The target was the ribonucleotide-diphosphate reductase alpha subunit from Rhodobacterales, possibly a single domain of it.

Target sequence: MASFRMDCVLEWDGILSDPMTLTVNVIPDGPDHRGAGSFAMPTRFIGTAMRSEAPLRAIAHDGSGFDLTVHRFDMTTGIAYFRTLGALPVEDRRSA

Starting antibody Fv, numbered sequentially along each chain: VH: EVQLQESGPSLVKPSQTLSLTCSVTGDSVKDATFSWIRKFPGNKLEYMGYIENEGDTVYHPSLKSRISITRDTSKNQYYLQLNSVTTEDTATYYCARLGKFYWGQGTSVTVSS VL: DIVLTQSPATLSVTPGDSVSLSCRASQSYSPFFHWYQQKSHESPRLLIKYAKTLESGIPSRFSGSGSGTDFTLSINSVETEDFGMYFCQQILEDPFTFGGGTKLEIK

In silico complex, binder last:
Amino acid sequence: MASFRMDCVLEWDGILSDPMTLTVNVIPDGPDHRGAGSFAMPTRFIGTAMRSEAPLRAIAHDGSGFDLTVHRFDMTTGIAYFRTLGALPVEDRRSA
Amino acid sequence: EVQLQESGPSLVKPSQTLSLTCSVTGDSVKDATFSWIRKFPGNKLEYMGYIENEGDTVYHPSLKSRISITRDTSKNQYYLQLNSVTTEDTATYYCARLGKFYWGQGTSVTVSS
Amino acid sequence: DIVLTQSPATLSVTPGDSVSLSCRASQSYSPFFHWYQQKSHESPRLLIKYAKTLESGIPSRFSGSGSGTDFTLSINSVETEDFGMYFCQQILEDPFTFGGGTKLEIK
Repeated sequence: MASFRMDCVLEWDGILSDPMTLTVNVIPDGPDHRGAGSFAMPTRFIGTAMRSEAPLRAIAHDGSGFDLTVHRFDMTTGIAYFRTLGALPVEDRRSA
Repeated sequence: EVQLQESGPSLVKPSQTLSLTCSVTGDSVKDATFSWIRKFPGNKLEYMGYIENEGDTVYHPSLKSRISITRDTSKNQYYLQLNSVTTEDTATYYCARLGKFYWGQGTSVTVSS
Repeated sequence: DIVLTQSPATLSVTPGDSVSLSCRASQSYSPFFHWYQQKSHESPRLLIKYAKTLESGIPSRFSGSGSGTDFTLSINSVETEDFGMYFCQQILEDPFTFGGGTKLEIK
């Protein structure tokens, strides 16, 4: 299972986080890929991630990105755990 | 279908408070981010501020001393209050859903004595 | 505040022409940038989000490009329905700001 870090900004309903980093684990899904991973939850998104029915979007510097849902948030560490919605757009992003 | 409709006075006197209402249908004010934007004569747009699903607000710094955005989730409405208006506040005012890019039709407000 | 400078202020064209509208930012903020169209007596309509992503329902003759401080909206083969105002918007920093607009008008 390959993983990588992605510098990005999270977006929910037009609201952006400060710059941050995701840890993404690549999960093969037939001809496609899915992702699961973690990030340090931005303070402004704590309530949103726990209550929102809409996905968050991770947006890289080039405008590429993917939708994700948070399925667990550890309040002690401040770490959110997520799954991607739909295919993860990864080709040469894997890291050993 | 999401629809937003502005309502309020079309004429306000200088030094008074401008109060506008946005009525939202097809979406719930408590579940999304809603904003006020205005267009001045001469086609300049200004983003005035927004209210988040949690009820927190963000305002344009130049307006912060005199703007208030509030909501009533039971009526599915949100509101703009702009205090101490001058003729420079004459504009078309729009309500909008931030993340989905739905806009109301706009309401024209003139500030004149 | 981030200043957005749109050029030209007015662009006069014949239907069928291809055009490019420029938006220059005072500092780099790729990709947090949108393009809107506003026709007379209508509300603004989103065309391009995040510099390059075409909004659902917008004709493919519209496209966005650019990075850093320079962004371009392109219209391939202008149609009569395309005349009106075009605005860029930055969404990286509060307050969100708009460019001054480009008027696309019939020649």

All structures and effects on binding described here were predicted by computer, and none was measured in the laboratory.

The first variant combined H:Lys30 to Asp with H:Leu98 to Ile and was expected to be a weaker binder than the template, the best design so far. (H: and L: mark the heavy and light chains; target residues have no prefix.) H:Lys30 had made no consistent contact, whereas H:Leu98 in CDR-H3 had rested against Gly14 and Ile15 in a target loop. Isoleucine branches closer to the backbone and may have fitted poorly there, but the variant could not be placed reliably on the target.

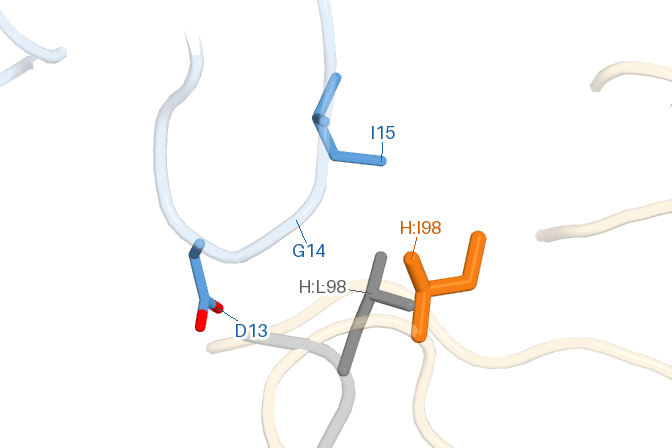
H:Leu98 to Ile beside Asp13, Gly14 and Ile15, with the old side chain gray, the new one orange and target residues blue. Only one of the repeated predictions is pictured each time, with dashes for its possible hydrogen bonds; the text counts only contacts that most of the models share.

H:Asp31 to Met with L:Pro31 to Thr also gave a weaker expected binder. The aspartate had only grazed Trp12, while the CDR-L1 proline had lain against His61 and Gly63. Removing proline frees the backbone and could have altered that loop, although no dependable binding mode emerged to show it.

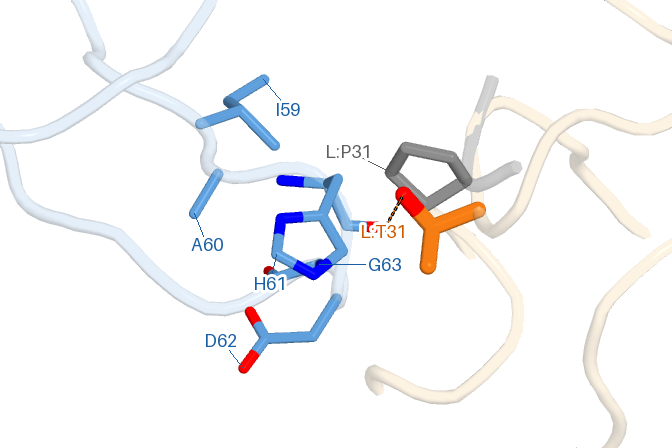
L:Pro31 to Thr near target residues Ile59 to Gly63.

A variant carrying H:Thr33 to Ile, H:Glu52 to Asp and H:Leu98 to Asn was expected to bind more weakly. H:Thr33 in CDR-H1 had hydrogen-bonded to Asp13 through both backbone and side chain, and isoleucine lacks the hydroxyl needed for the latter. H:Leu98's contacts with Gly14 and Ile15 were also at stake, while H:Glu52 had only brushed Ile15. The new contacts remained uncertain.

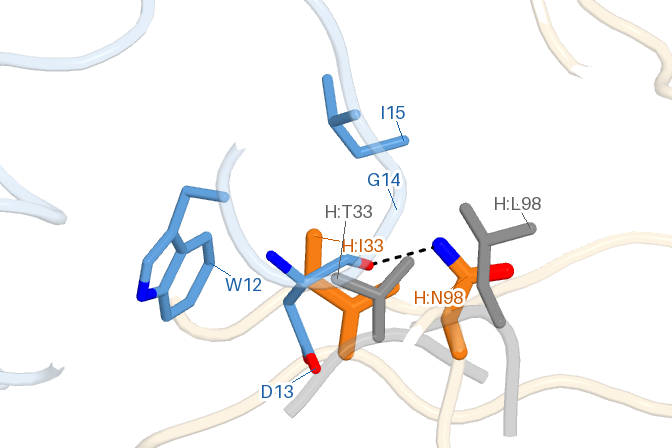
H:Thr33 to Ile and H:Leu98 to Asn beside Trp12, Asp13, Gly14 and Ile15.

Together, H:Thr33 to Gly, H:Tyr50 to Lys, H:Arg97 to Lys and L:Phe32 to Tyr produced a weaker expected binder. These mutations removed the threonine hydroxyl, took an aromatic ring away from Ile15, altered the salt-bridge partner of Asp13, and added a hydroxyl to the ring lying on Val9, Leu16 and Ile59. Any could have been costly, and the complex was too uncertain to distinguish them.

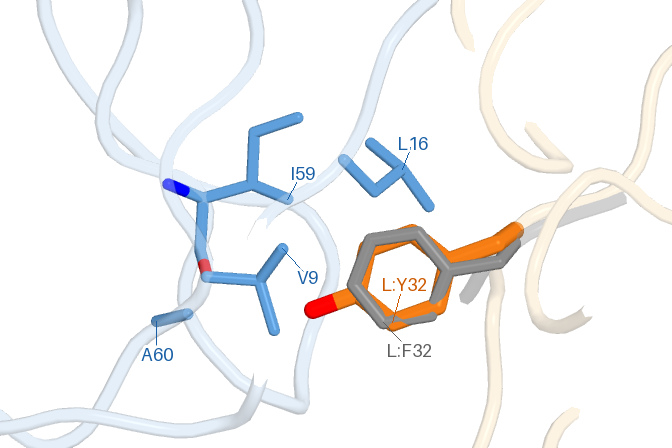
L:Phe32 to Tyr among Val9, Leu16 and Ile59, with the variant overlaid on the template's pose.

With H:Gly99 to Ile, L:Pro31 to Ala and L:Phe32 to Glu, the antibody was again expected to be a weaker binder. H:Gly99 had shared a main-chain hydrogen bond with Asp13, a close approach that a side chain might disturb. Alanine offered less surface to His61 and Gly63, and glutamate brought charge to a hydrophobic patch. No trustworthy arrangement was found to confirm these explanations.

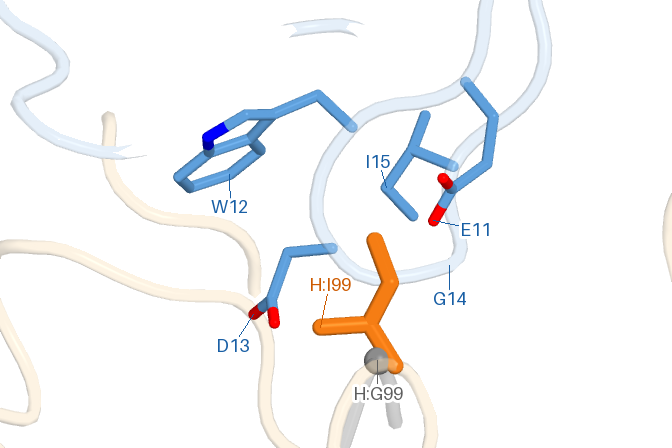
H:Gly99 to Ile near target residues Glu11 to Ile15, with the variant superimposed on the template's pose.

H:Ala32 to Gly and H:Glu54 to Ile yielded a variant expected to be a stronger binder, and it became the template. Position 32 stayed at the fringe of Trp12 and Asp13. In CDR-H2, H:Ile54 gave up the glutamate's salt bridge with Arg51 and settled against Gly47, where the absence of a side chain leaves room on a target helix. H:Tyr50 gained a hydrogen bond to Arg44, and H:Asn53 reached Thr48. A closer fit along the helix may have outweighed the lost charge pair, though neither mutation was tested alone.

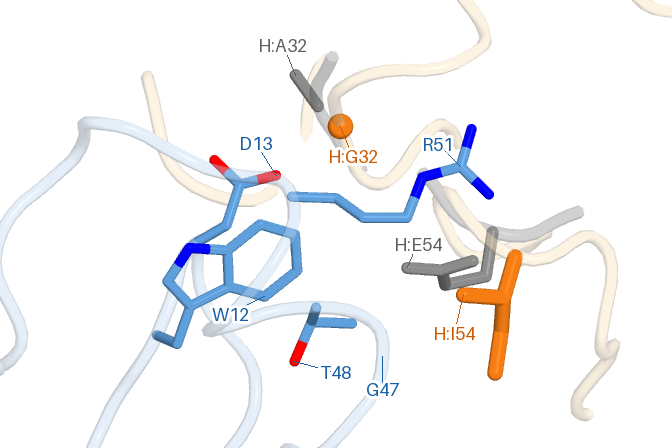
H:Glu54 to Ile and H:Ala32 to Gly with Trp12, Asp13, Gly47, Thr48 and Arg51.

On this template, H:Leu98 to Ile, H:Lys100 to Ser, L:Pro31 to Tyr and L:Tyr50 to Lys made a weaker expected binder. The original residues had, respectively, touched Gly14, skirted Asp13, met Gly63 and covered Ile59. A flexible, charged lysine was plausibly a poor replacement for the CDR-L2 ring on Ile59, but the variant's position on the target was unresolved.

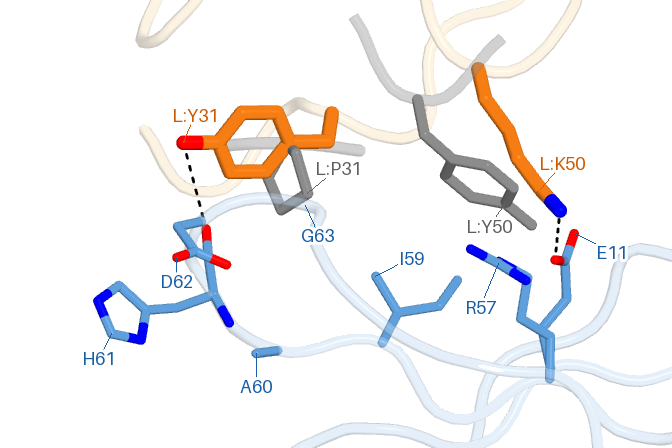
L:Pro31 to Tyr and L:Tyr50 to Lys near Glu11, Arg57, Ile59, His61 and Gly63.

The pairing of H:Thr33 to Ile and H:Leu98 to Ile was likewise expected to be a weaker binder, with no reliable placement. The threonine had been bonding to Asp13 and touching Ile15, and the leucine had lain on Gly14. Every variant containing H:Ile98 had fared poorly, suggesting an unsuitable shape, although other mutations always accompanied it.

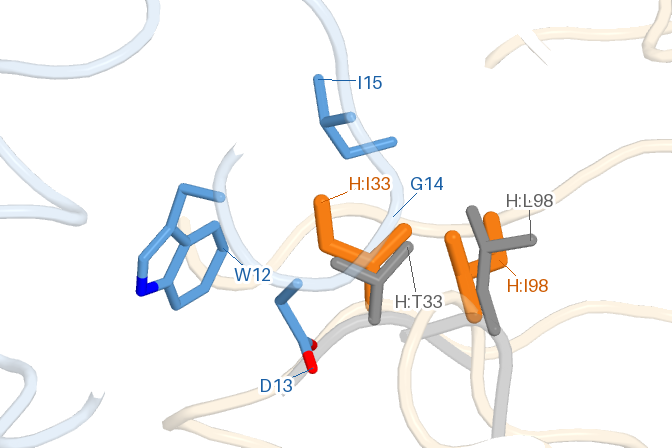
H:Thr33 to Ile and H:Leu98 to Ile beside target residues Trp12 to Ile15, with the variant overlaid on the template's pose.

Combining H:Glu52 to Asp, H:Leu98 to Gln, L:Pro31 to Ile and L:Asp94 to Leu gave a much stronger expected binder, which replaced the template. H:Gln98 kept the contact with Gly14, hydrogen-bonded to its backbone and also reached Ile15. Glutamine's length and amide probably suited this loop, which the shorter asparagine tried earlier might not have reached. H:Asp52 exchanged a salt bridge with Arg44 for contact with Thr48, and L:Ile31 lay on His61 where proline had met Gly63. Position 94 made no consistent contact before or after.

Elsewhere, H:Tyr50 lost its bond to Arg44, but H:Ile54 reached Arg51, L:Ser30 hydrogen-bonded to His61 and L:Leu92 met Leu16. The predicted gain could not be assigned to any single mutation.

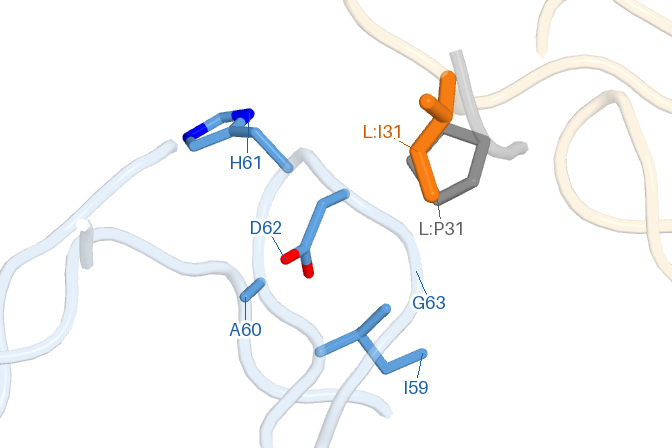
L:Pro31 to Ile alongside target residues Ile59 to Gly63.

H:Gly99 to Glu, L:Ser30 to Gly, L:Ile31 to Val and L:Leu92 to Met resulted in a weaker expected binder, which sat differently on the target. H:Glu99 lost the main-chain bond to Asp13, instead touching Ile15 and Leu16 and bonding to the latter's backbone. L:Gly30 and L:Val31 bonded to His61 through their backbones, the valine also meeting Asp62 and Gly63, while L:Met92 moved from Leu16 to His61. These new contacts apparently did not compensate for leaving the earlier arrangement.

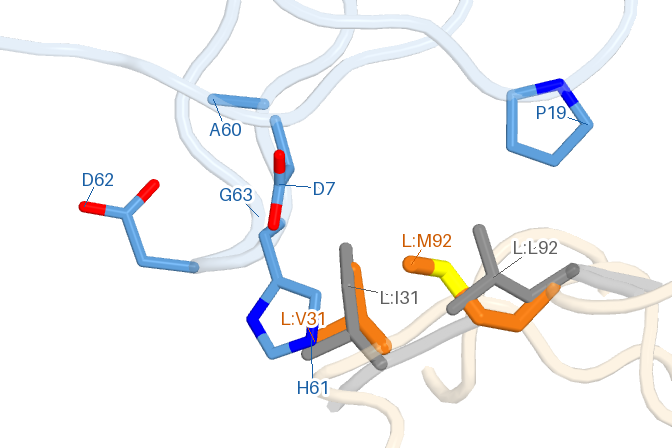
L:Ile31 to Val and L:Leu92 to Met near Pro19, His61, Asp62 and Gly63, with the template superimposed on the variant's pose.

The variant with H:Thr33 to Ile and L:Glu93 to Gln was expected to be a weaker binder. H:Ile33 nestled against Trp12, Asp13 and Ile15 and retained the backbone bond to Asp13, but lost the side-chain bond. L:Phe96 gained contact with Ile15, while the L:Ser30 bond to His61 and the L:Leu92 contact with Leu16 disappeared. Since position 93 had no steady partner in either form, the missing hydroxyl was the likelier cause.

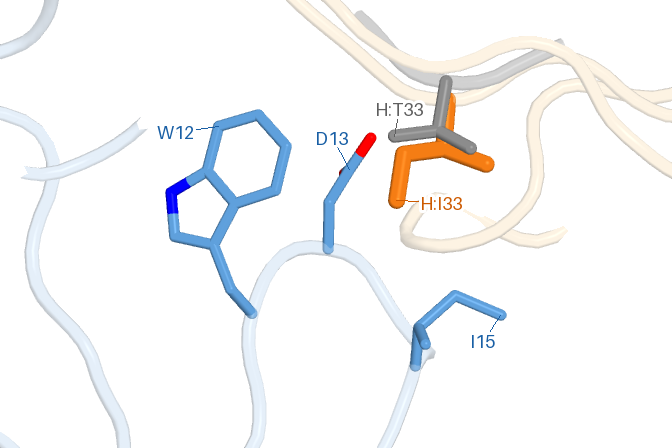
H:Thr33 to Ile with Trp12, Asp13 and Ile15.

Introducing H:Tyr50 to Leu, H:Asn53 to Leu, H:Ile54 to Arg and H:Gly99 to Ser left a far weaker expected binder. The tyrosine had covered Ile15, the asparagine had touched Trp12 and bonded to the Thr48 backbone, and the isoleucine had spanned Gly47, Thr48 and Arg51. Leucine could not supply the asparagine's bond, arginine might have been repelled by Arg51, and serine might have disturbed the approach to Asp13. Without a credible complex, these remained inferences.

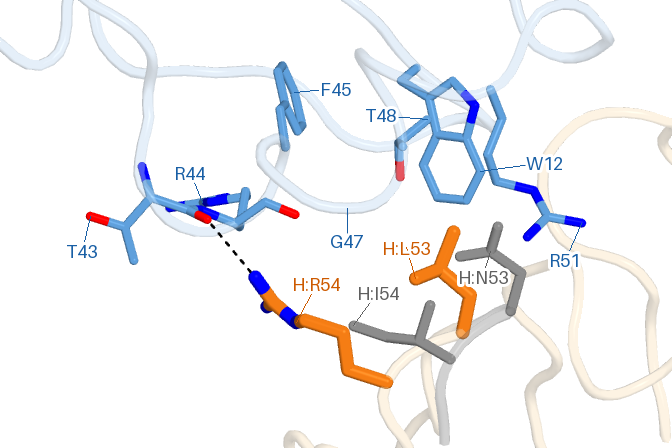
H:Asn53 to Leu and H:Ile54 to Arg near Trp12, Arg44, Gly47, Thr48 and Arg51.

H:Asp52 to Tyr, L:Ile31 to Leu, L:Phe32 to Leu and L:Tyr50 to Phe also made a much weaker expected binder, whose placement was uncertain. Tyrosine may have crowded Thr48, where the small aspartate had fitted. The light-chain mutations reshaped the surface facing Val9, Leu16, Ile59 and His61, so keeping it hydrophobic was no guarantee of a fit.

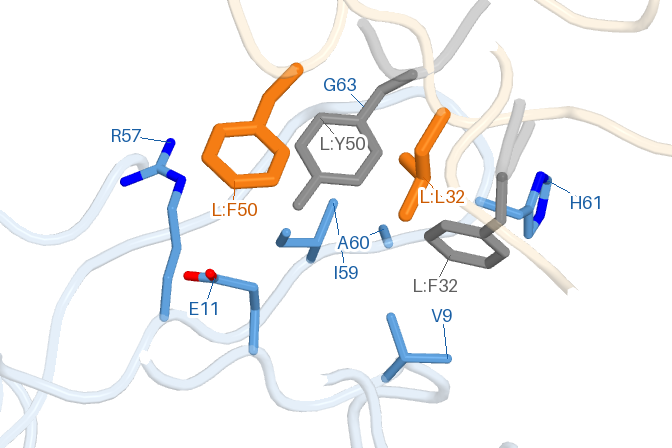
L:Phe32 to Leu and L:Tyr50 to Phe near Val9, Glu11, Ile59 and His61.

A variant bearing H:Tyr50 to Trp, L:Ile91 to Leu, L:Leu92 to Asp and L:Phe96 to Leu was expected to be a far weaker binder. H:Trp50 still met Ile15 and L:Leu91 still met Leu16, but L:Asp92 left Leu16 and L:Leu96 lost a marginal contact with Ile15. H:Ile54 also parted from Arg51, H:Gln98 from Ile15, and L:Ser30 lost its bond to His61. The larger ring or the new charge near Leu16 may have unsettled the wider interface.

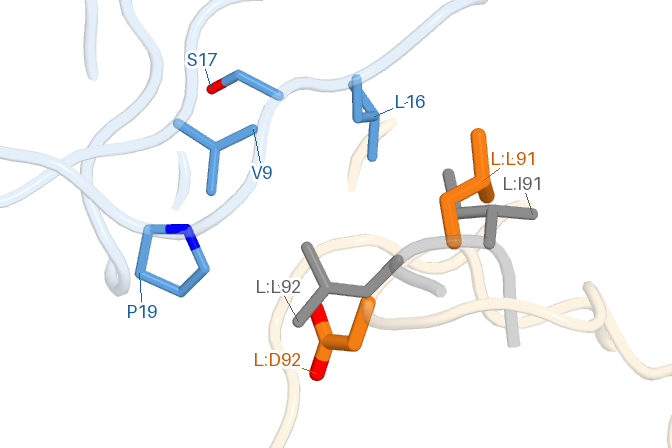
L:Leu92 to Asp and L:Ile91 to Leu beside Val9, Leu16, Ser17 and Pro19.

The CDR-L3 mutations L:Ile91 to Val, L:Glu93 to Gln and L:Phe96 to Leu produced a stronger expected binder and were carried forward. The contacts did not explain this: L:Val91 only skimmed Leu16, L:Leu92 withdrew from it, L:Leu96 lost the slight touch on Ile15, and position 93 still had no steady partner. Both L:Gln93 and L:Leu96 had appeared in weaker variants, showing why a combination's result cannot be attributed to each member.

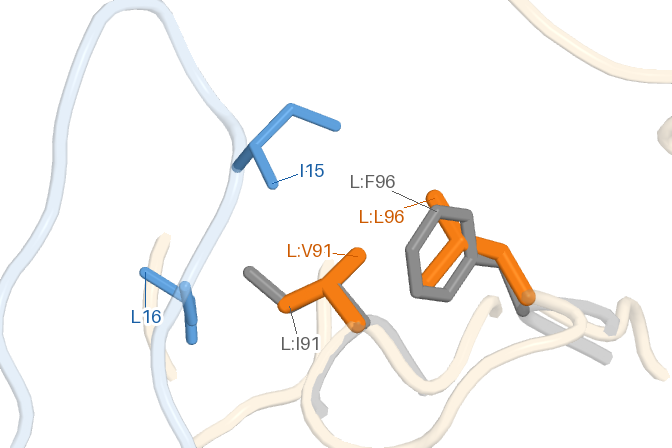
L:Ile91 to Val and L:Phe96 to Leu near Ile15 and Leu16.

H:Asn53 to Gly, H:Ile54 to Leu and L:Tyr50 to Trp gave a weaker expected binder. H:Gly53 gave up Trp12 and Thr48 and only grazed Arg51, H:Leu54 kept Gly47 but lost Arg51, and H:Asp52 parted from Thr48. L:Trp50 covered Leu16 and Ile59 as tyrosine had, so the reduced contact along the helix was the more plausible cause.

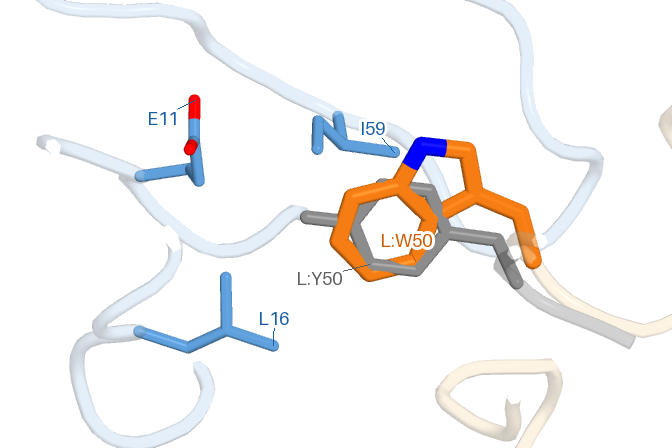
L:Tyr50 to Trp beside Glu11, Leu16 and Ile59.

The best design overall was therefore the template that included L:Val91, L:Gln93 and L:Leu96, along with the earlier H:Gly32, H:Asp52, H:Ile54, H:Gln98, L:Ile31 and L:Leu94. Its interface was modelled with confidence, and it was expected to be a much stronger binder than the starting antibody.

Final sequences: VH: EVQLQESGPSLVKPSQTLSLTCSVTGDSVKDGTFSWIRKFPGNKLEYMGYIDNIGDTVYHPSLKSRISITRDTSKNQYYLQLNSVTTEDTATYYCARQGKFYWGQGTSVTVSS VL: DIVLTQSPATLSVTPGDSVSLSCRASQSYSIFFHWYQQKSHESPRLLIKYAKTLESGIPSRFSGSGSGTDFTLSINSVETEDFGMYFCQQVLQLPLTFGGGTKLEIK

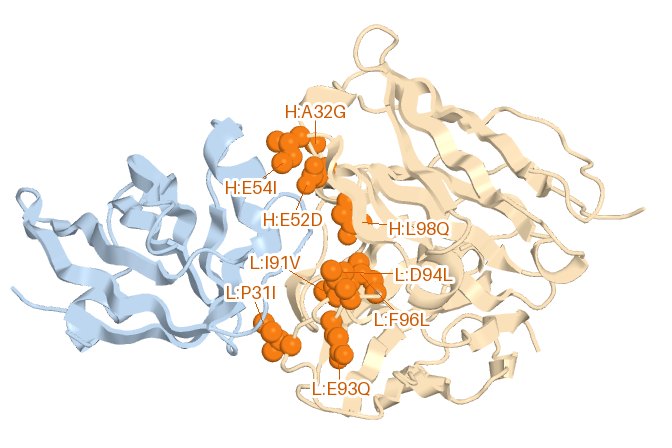
The final complex, with the target pale blue, the antibody pale orange and side chains that differ from the start shown as orange spheres.

The predictions favored polar recognition of the loop around Asp13: a threonine hydroxyl at H:33, an arginine salt bridge from H:97, glycine at H:99 for main-chain bonding, and glutamine at H:98 to reach the Gly14 backbone. Around this center they favored aromatic residues, with H:Tyr50 on Ile15, L:Phe32 on Val9, Leu16 and Ile59, and L:Tyr50 on the last two. The helix from Gly47 to Arg51 was best served by small polar residues at H:52 and H:53 and isoleucine at H:54, and His61 by serine at L:30 and isoleucine at L:31.

Salt bridges to Arg44 and Arg51 appeared dispensable, as did close CDR-L3 contact with Leu16. The predictions argued against removing the H:33 hydroxyl, adding a side chain at H:99, trimming H:53 or placing charge against the hydrophobic patch, although each of these cautions came from mutations tested in combination.